The target is a DUF2203 domain-containing protein.

Target sequence: MSEKLRYFTFEQANAMVRMIRPMMAEILRLRQLILDRQPEVWPVVEKAAGNGGSREASLAAREFQRLDSLVREIQATGAVIKDINHGLVDFPAMKEEREVYLCWKYGEEEIRFWHEIDTGFASRQPWE

Starting nanobody, numbered sequentially along the chain: QVQLQESGGGLVQPGSSLRLSCAASGFPFALFSIHWVRQAPGKGPEWVSSITALGLTTNYATSVKGRFSISRDNPSKTLYLQMNSLRPEDSAVYYCARSEYDGDYDGKYEYDYRGQGTQVTVSS

This is the structural model for those sequences.
Amino acid sequence: MSEKLRYFTFEQANAMVRMIRPMMAEILRLRQLILDRQPEVWPVVEKAAGNGGSREASLAAREFQRLDSLVREIQATGAVIKDINHGLVDFPAMKEEREVYLCWKYGEEEIRFWHEIDTGFASRQPWE
Amino acid sequence: QVQLQESGGGLVQPGSSLRLSCAASGFPFALFSIHWVRQAPGKGPEWVSSITALGLTTNYATSVKGRFSISRDNPSKTLYLQMNSLRPEDSAVYYCARSEYDGDYDGKYEYDYRGQGTQVTVSS
Repeated sequence: MSEKLRYFTFEQANAMVRMIRPMMAEILRLRQLILDRQPEVWPVVEKAAGNGGSREASLAAREFQRLDSLVREIQATGAVIKDINHGLVDFPAMKEEREVYLCWKYGEEEIRFWHEIDTGFASRQPWE
Repeated sequence: QVQLQESGGGLVQPGSSLRLSCAASGFPFALFSIHWVRQAPGKGPEWVSSITALGLTTNYATSVKGRFSISRDNPSKTLYLQMNSLRPEDSAVYYCARSEYDGDYDGKYEYDYRGQGTQVTVSS
């Protein structure tokens, strides 16, 4: 399985943010629903097999499956989800012939920042 | 309640390999991104690697890319770091960490939970 690194231009990444935004909103919602459930249902989420004998466990399993599907859908675009707690997404990009990340956090209207591949959100700099 | 416990460190020679483990409990492990962070004496914490919730994406600091491999086993709630081709500059206490807010958010190490760490020493 050979893989080709997808690089985004600034405009391509921002177009993708518009598509990703509603998916990330749903991811954050589903995560919170699972966190708000009773702790005894969490093993269903963690075991993947879902041997739930209760309606609560079955609901948690489906919520997790939907969340997982959305995460994989976003990642199939070439975007890199950095966390699903605050909705951080990085887009591989080239800046002066070196690889960087364009950085978007859920809630921001558009991408305005970048950072080095070995740093994160706190090191972001204005793209221009 | 939230617990993270690292293990697998040791004293090794340059070029050796080590596999670190982090046992997690008290939270829905699969829903969190988990990080490896290291700290050498006299230096600030250095992010090493992360693996997203669900385990679909991994990322590495440039200094370890190609040599280190992060993975997670959600059923057993265990995080791993395979460290190959170890160098003296890899010597540090290694922590697994869960973000309190955004773990790499504003340059602060605001991980909401981390373990006690495991010492890795690479020395001839």

All structures and binding outcomes here are predictions, with no experimental measurements behind them.

Round 1 makes two replacements in the binder's CDR3, Y101V and D106E, and the pair is predicted to be tolerated. Y101 only grazes target D83, N85 and H86, and valine still grazes N85 and H86. D106 lies loosely against target F121 and A122, while glutamate finds no steady partner. Binder T57 also leaves target V80. Neither replaced side chain appears to contribute much in this pose. The starting design remains the parent, the best design so far.

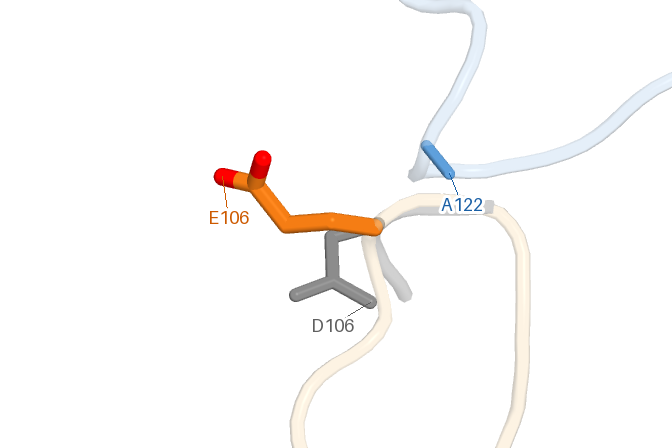
Binder D106E near target A122, with the old side chain in gray, the new one in orange and the target in blue. Each close-up shows one of several predicted models, with close polar atoms joined by dashes; some don't hold up in repeat predictions, and the text doesn't count them.

In round 2, Y105V in CDR3 is predicted to be neutral. The tyrosine hydrogen-bonds to target K105 and rests against K105 and F121, whereas valine only brushes target D118 and T119. Meanwhile, binder Y101 settles on target L88 and binder D104 hydrogen-bonds to the F121 backbone. These neighbors may make up for the missing ring. The parent is unchanged.

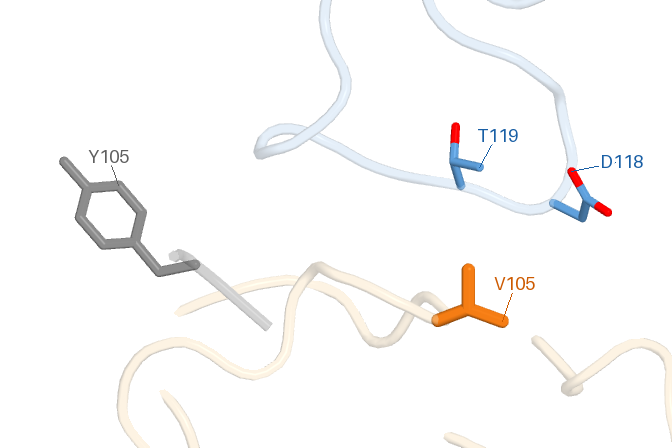
Y105V with target D118 and T119, the old binder overlaid on the new pose.

Round 3 enlarges the same position with Y105W, which is predicted to be tolerated. Tryptophan keeps the contact with target F121 and adds L88, but gives up the hydrogen bond and packing with target K105. A small branched residue and a large aromatic both match tyrosine, which suggests a permissive position. The parent keeps Y105.

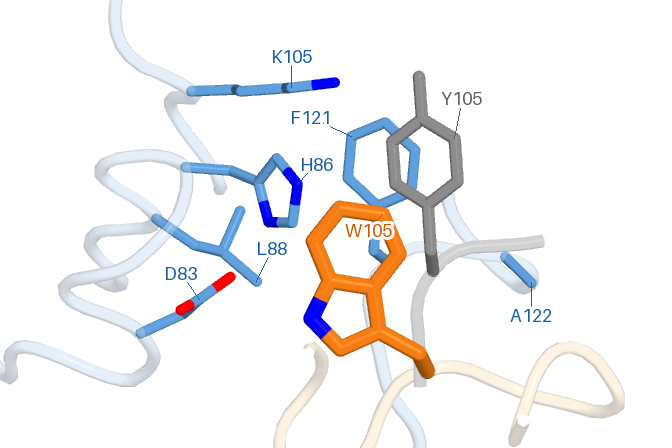
Y105W among target D83, H86, L88, K105, F121 and A122.

L56W, the CDR2 replacement of round 4, leaves predicted binding about where it was. Leucine and tryptophan lie against the same stretch of target helix, at V71, R72 and Q75. The larger ring finds room but no new partner, which may be why it brings no benefit. It is not carried forward.

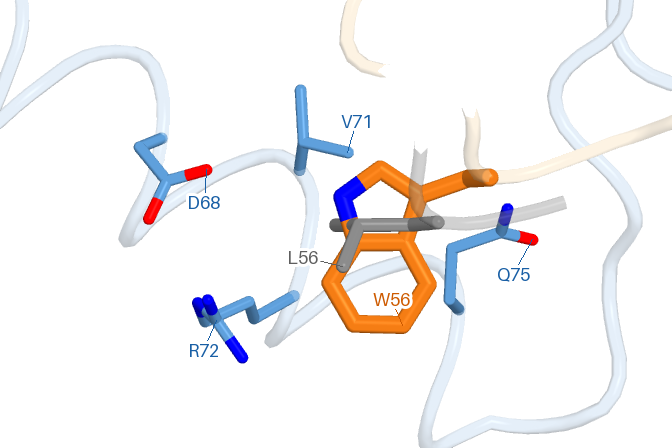
L56W beside target D68, V71, R72 and Q75.

Round 5 moves to CDR1 with P28R, predicted to be tolerated. Proline sits against target L35 and W42. Arginine trades W42 for I34, hydrogen-bonds to the backbone of target Q38 and forms a salt bridge with target E46. Elsewhere, binder L31 gains target L35, binder T57 loses target V80, and binder D102 is no longer close to the like-charged target D83. The new polar contacts may only repay the cost of taking a charged, flexible side chain out of water. The parent stays.

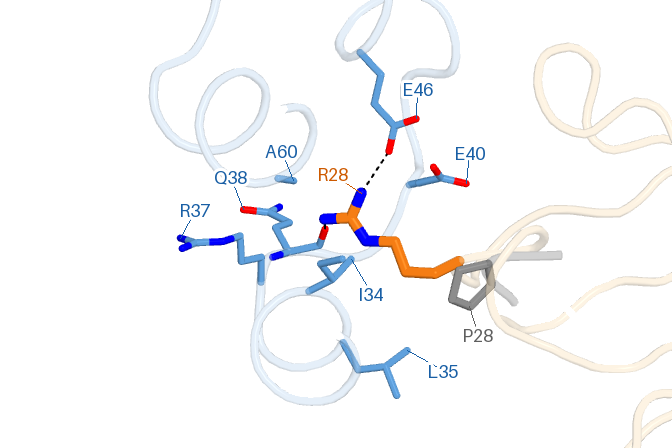
P28R with nearby target residues, including I34, L35, Q38 and E46.

For round 6, A30L in CDR1, the prediction is essentially no change. Alanine touches target F64, while leucine lies along target E46 instead. Binder K108 picks up target A122, but binder T52 and T57 lose their packing on target K82 and V80, respectively. The extra bulk seems to redistribute contacts without improving the fit, and A30 is retained.

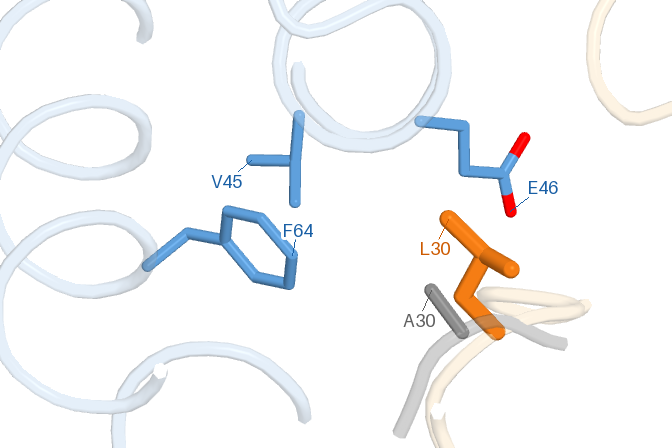
A30L next to target V45, E46 and F64.

Round 7 combines L31K in CDR1 with Y105G in CDR3 and is predicted to be severely damaging. In the parent, binder L31 nestles against target I34 and F64, with a backbone hydrogen bond to target R31, and binder Y105 engages target K105 and F121. The variant cannot be placed reliably on the target, so its contacts are unknown. Lysine would bring a charge into a hydrophobic patch, and glycine could loosen CDR3, but this round cannot separate the two effects. Both are dropped.

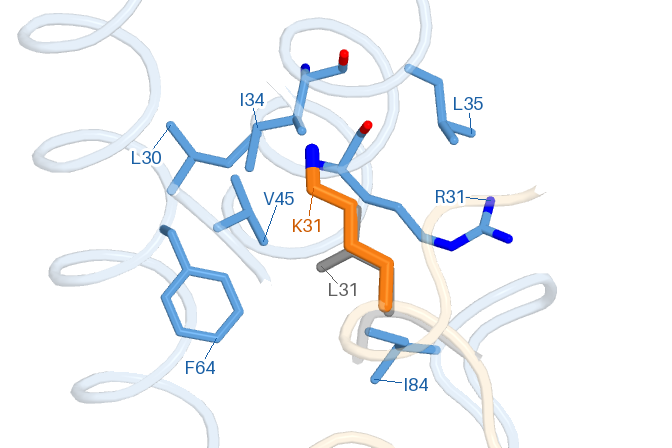
L31K overlaid on the parent's pose, among target residues including R31, I34, L35 and F64.

In round 8, T57Y in CDR2 is predicted to be advantageous. Threonine hydrogen-bonds to target Q75 and touches V80. Tyrosine gives up both and lies against K82 on a target strand, while neighboring binder L56 gains target I81. An aromatic ring can cover the long aliphatic stem of a lysine, and this packing plausibly outweighs the lost hydrogen bond. The T57Y variant becomes the parent.

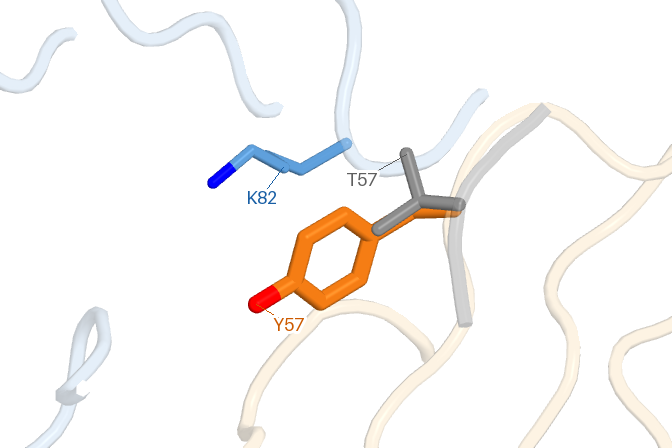
T57Y with target K82, the old binder overlaid on the new pose.

Round 9 introduces P28F, and the prediction is again advantageous. Where proline reaches target L35 and W42, phenylalanine fits among I34, W42, V45, E46 and F64. Binder L31 takes up the contact with L35. This helical surface is largely hydrophobic, so a nonpolar ring probably fills it better than proline and suits it better than the arginine of round 5. The parent now carries P28F and T57Y.

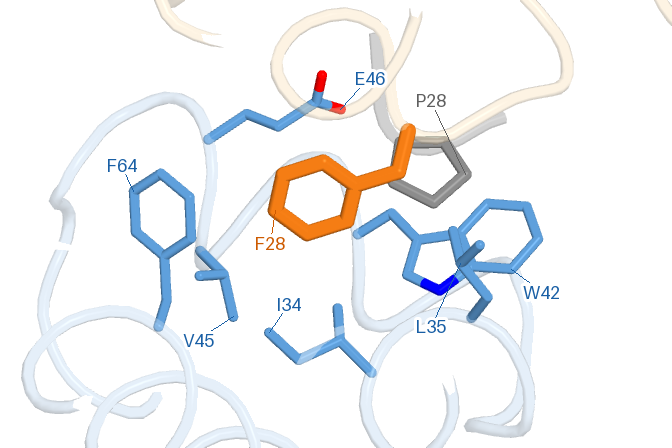
P28F among target I34, L35, W42, V45, E46 and F64.

Shortening a CDR3 acid with E100D in round 10 is predicted to be tolerated. Glutamate makes only glancing contact with target N85 and H86, and the aspartate variant forms a backbone hydrogen bond to N85. The charge is preserved, and the added bond apparently counts for little. E100 stays in the parent.

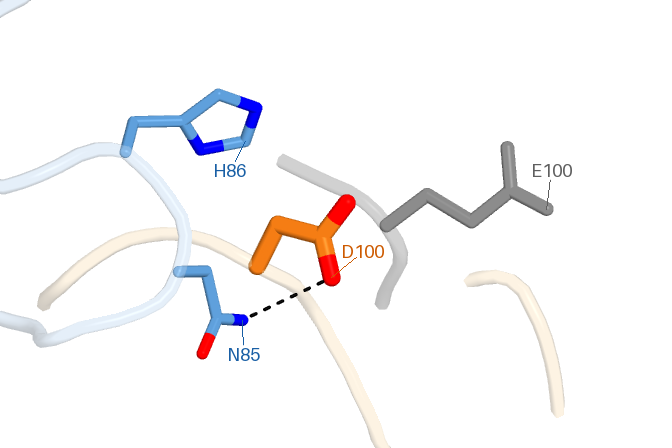
E100D near target N85 and H86.

Round 11 pairs F28P with G103S in CDR3, a combination predicted to be strongly damaging. Proline returns to target L35 and W42, abandoning I34, V45, E46 and F64, and binder L31 loses L35. G103 skims target D83, L88, G120 and F121, whereas serine has no lasting contact, although binder Y105 gains packing on F121. Undoing round 9 probably explains part of the loss. The share due to G103S is unknown, and the parent is kept.

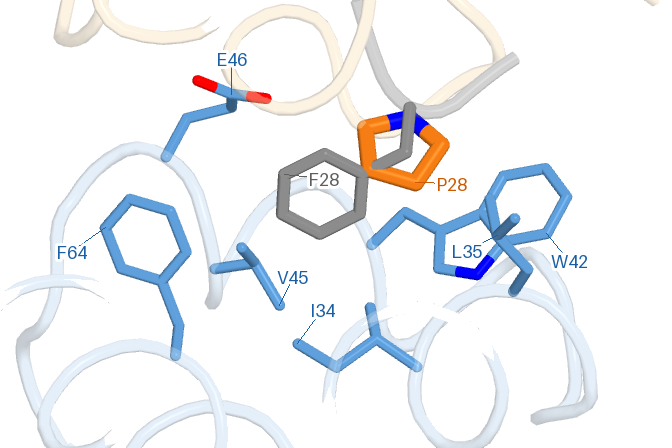
F28P with target I34, L35, W42, V45, E46 and F64.

Round 12 tests L31H alone, and it is predicted to be highly damaging. By now the leucine is surrounded by target I34, L35, F64 and L67, and it retains its backbone hydrogen bond to target R31. With histidine, no trustworthy binding arrangement emerges. A flat, polar ring is probably a poor match for this greasy site. The same need for a nonpolar side chain could account for round 7, though Y105G may also have mattered there. The parent keeps L31.

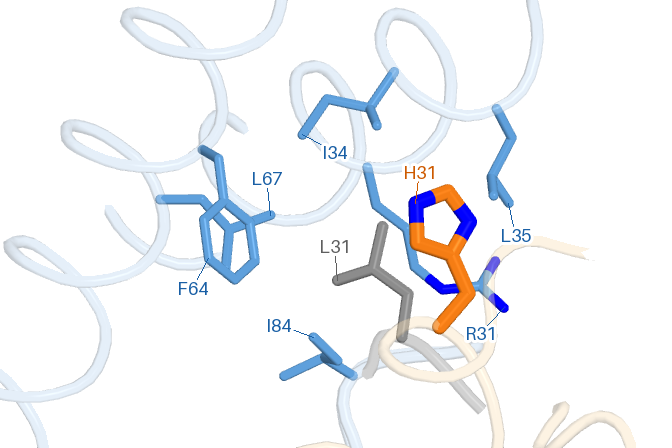
L31H overlaid on the parent's pose, with target R31, I34, L35, F64, L67 and I84.

Y101V and D102Q, made together in CDR3 in round 13, are predicted to be advantageous. Y101 has no steady contact in this parent, and valine just reaches target H86. Binder D102 presses against target D83, placing negative charges side by side, whereas neutral glutamine rests on H86. Binder T52 gains D83, while binder L31 loses target L67 and binder L54 loses target V71. Relief of charge repulsion is a reasonable explanation, especially as the pair containing Y101V in round 1 was neutral. Neither replacement is tested alone, however, so the credit belongs to the pair. Both enter the parent.

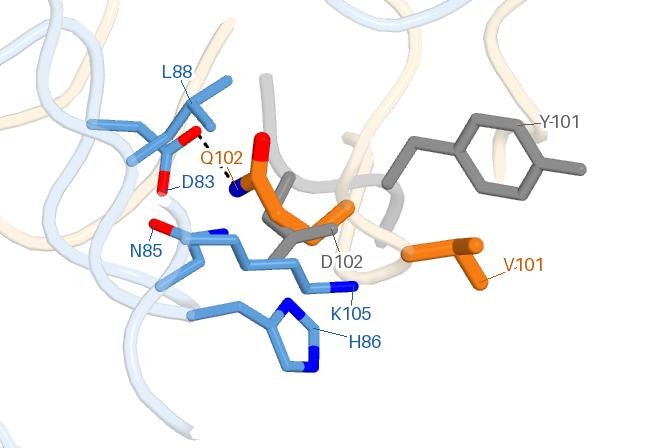
D102Q and Y101V near target D83, N85, H86, L88 and K105.

Round 14 places T52W in CDR2 and is predicted to be damaging. Threonine hydrogen-bonds to the backbone of target K82 and fits against K82 and D83. Tryptophan keeps only the K82 packing. The disturbance spreads: binder A53 leaves target I84, and binder L31 loses its hydrogen bond and packing with target R31. The contacts with target L67 and V71 return, and binder Y105 hydrogen-bonds to target D90, but these evidently do not compensate. A small polar residue seems better suited to lying against this strand, and T52 stays.

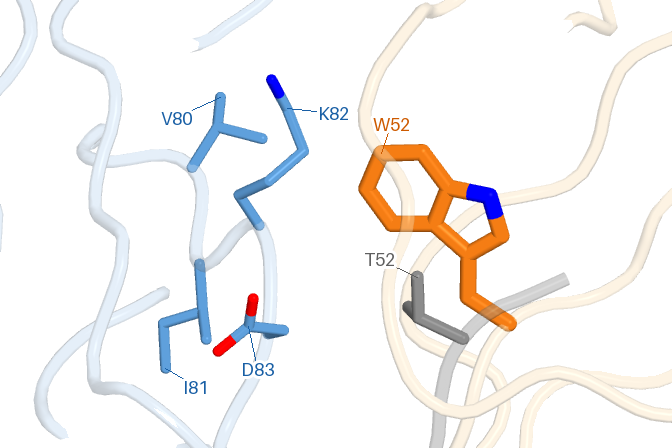
T52W beside target V80, I81, K82 and D83.

In round 15, F32E in CDR1 comes with D104W in CDR3, and the predicted effect is damaging. F32 leans on target L35, while glutamate hydrogen-bonds to target N85 instead. D104 lightly touches target F121 and A122, and tryptophan finds no stable partner. The binder shifts: its L31 loses target R31 and I34 while gaining L67, and its L54 and L56 pick up target V71 and Q75, respectively. A weakened hold by CDR1 may explain the result, but it cannot be assigned to either replacement. Neither is kept.

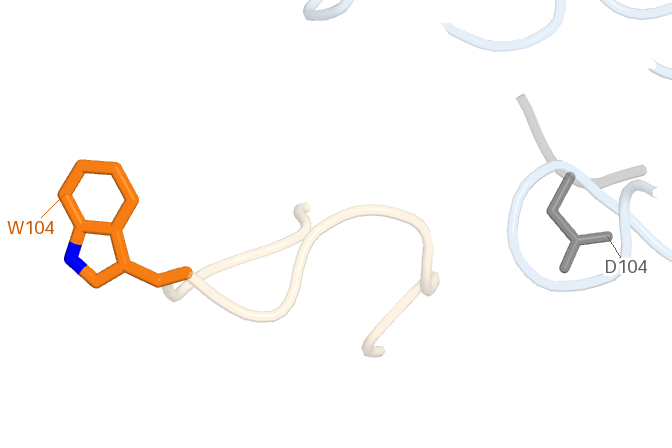
D104W, with the old binder overlaid on the new pose and no target residue close enough to draw.

Round 16 joins F29N in CDR1 to L56W and is predicted to be severely damaging. Asparagine preserves the backbone hydrogen bond from position 29 to target E46. Tryptophan exchanges leucine's contacts with target V71 and I81 for R72 and Q75. Binder T52 loses its bond to the target K82 backbone and its packing on D83, and binder L54 trades target I84 for V71. Binder L31 regains target L67, and binder E100 adds a backbone hydrogen bond to target N85. L56W was tolerated in round 4, so either it fits this later parent less well or F29N does harm, perhaps by changing the shape of CDR1. The contacts do not settle which, and the parent stands.

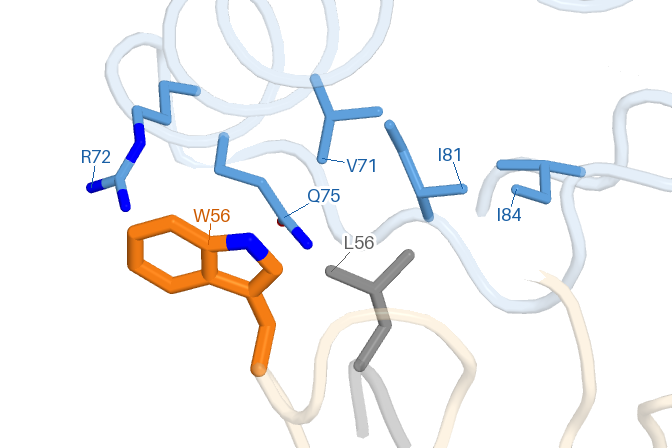
L56W among target V71, R72, Q75, I81 and I84.

The best design overall is the parent from round 13. It carries P28F, T57Y, Y101V and D102Q, has a confidently modelled interface, and is predicted to bind far better than the start.

Final sequence: QVQLQESGGGLVQPGSSLRLSCAASGFFFALFSIHWVRQAPGKGPEWVSSITALGLYTNYATSVKGRFSISRDNPSKTLYLQMNSLRPEDSAVYYCARSEVQGDYDGKYEYDYRGQGTQVTVSS

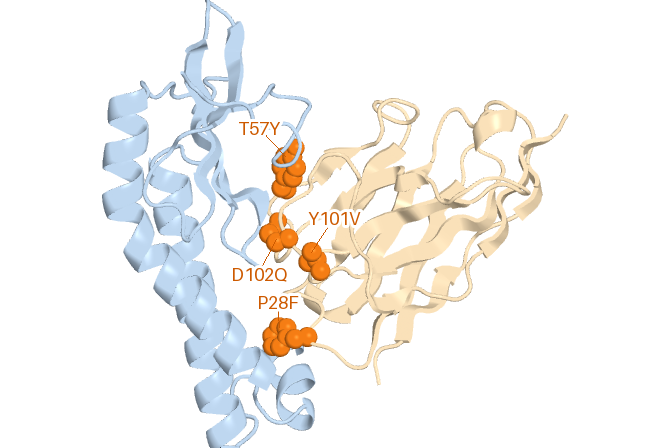
The whole final complex, with the target in pale blue, the binder in pale orange and the side chains that differ from the start as orange spheres.

For this target, the predictions favor a hydrophobic CDR1 against the helical patch formed by target I34, L35, W42, V45 and F64. Binder position 28 does best with phenylalanine among the residues tried, and position 31 favors leucine, with F32 covering target L35. Backbone hydrogen bonds link binder F29 and L31 to target E46 and R31, respectively.

In CDR2, the predictions favor a small hydrogen-bonding threonine at 52 against the target K82 backbone and an aromatic tyrosine at 57 against the same lysine. Between them, nonpolar A53, L54 and L56 cover target F64, V71, I81 and I84. In CDR3, they favor V101 together with a neutral Q102 near target D83 and H86. The final model also shows binder E100 in a salt bridge with target R31, binder Y105 on target D83, L88 and F121, and binder D106 hydrogen-bonded to target G120 and S123, although these positions tolerated replacement in earlier parents.

The predictions argue against a polar side chain at binder position 31 and bulk at 52. With less certainty, because the evidence comes from paired replacements, they also discourage a charge at 31, an acid at 102 beside target D83, and exchanging the phenylalanines at 29 and 32 for polar residues.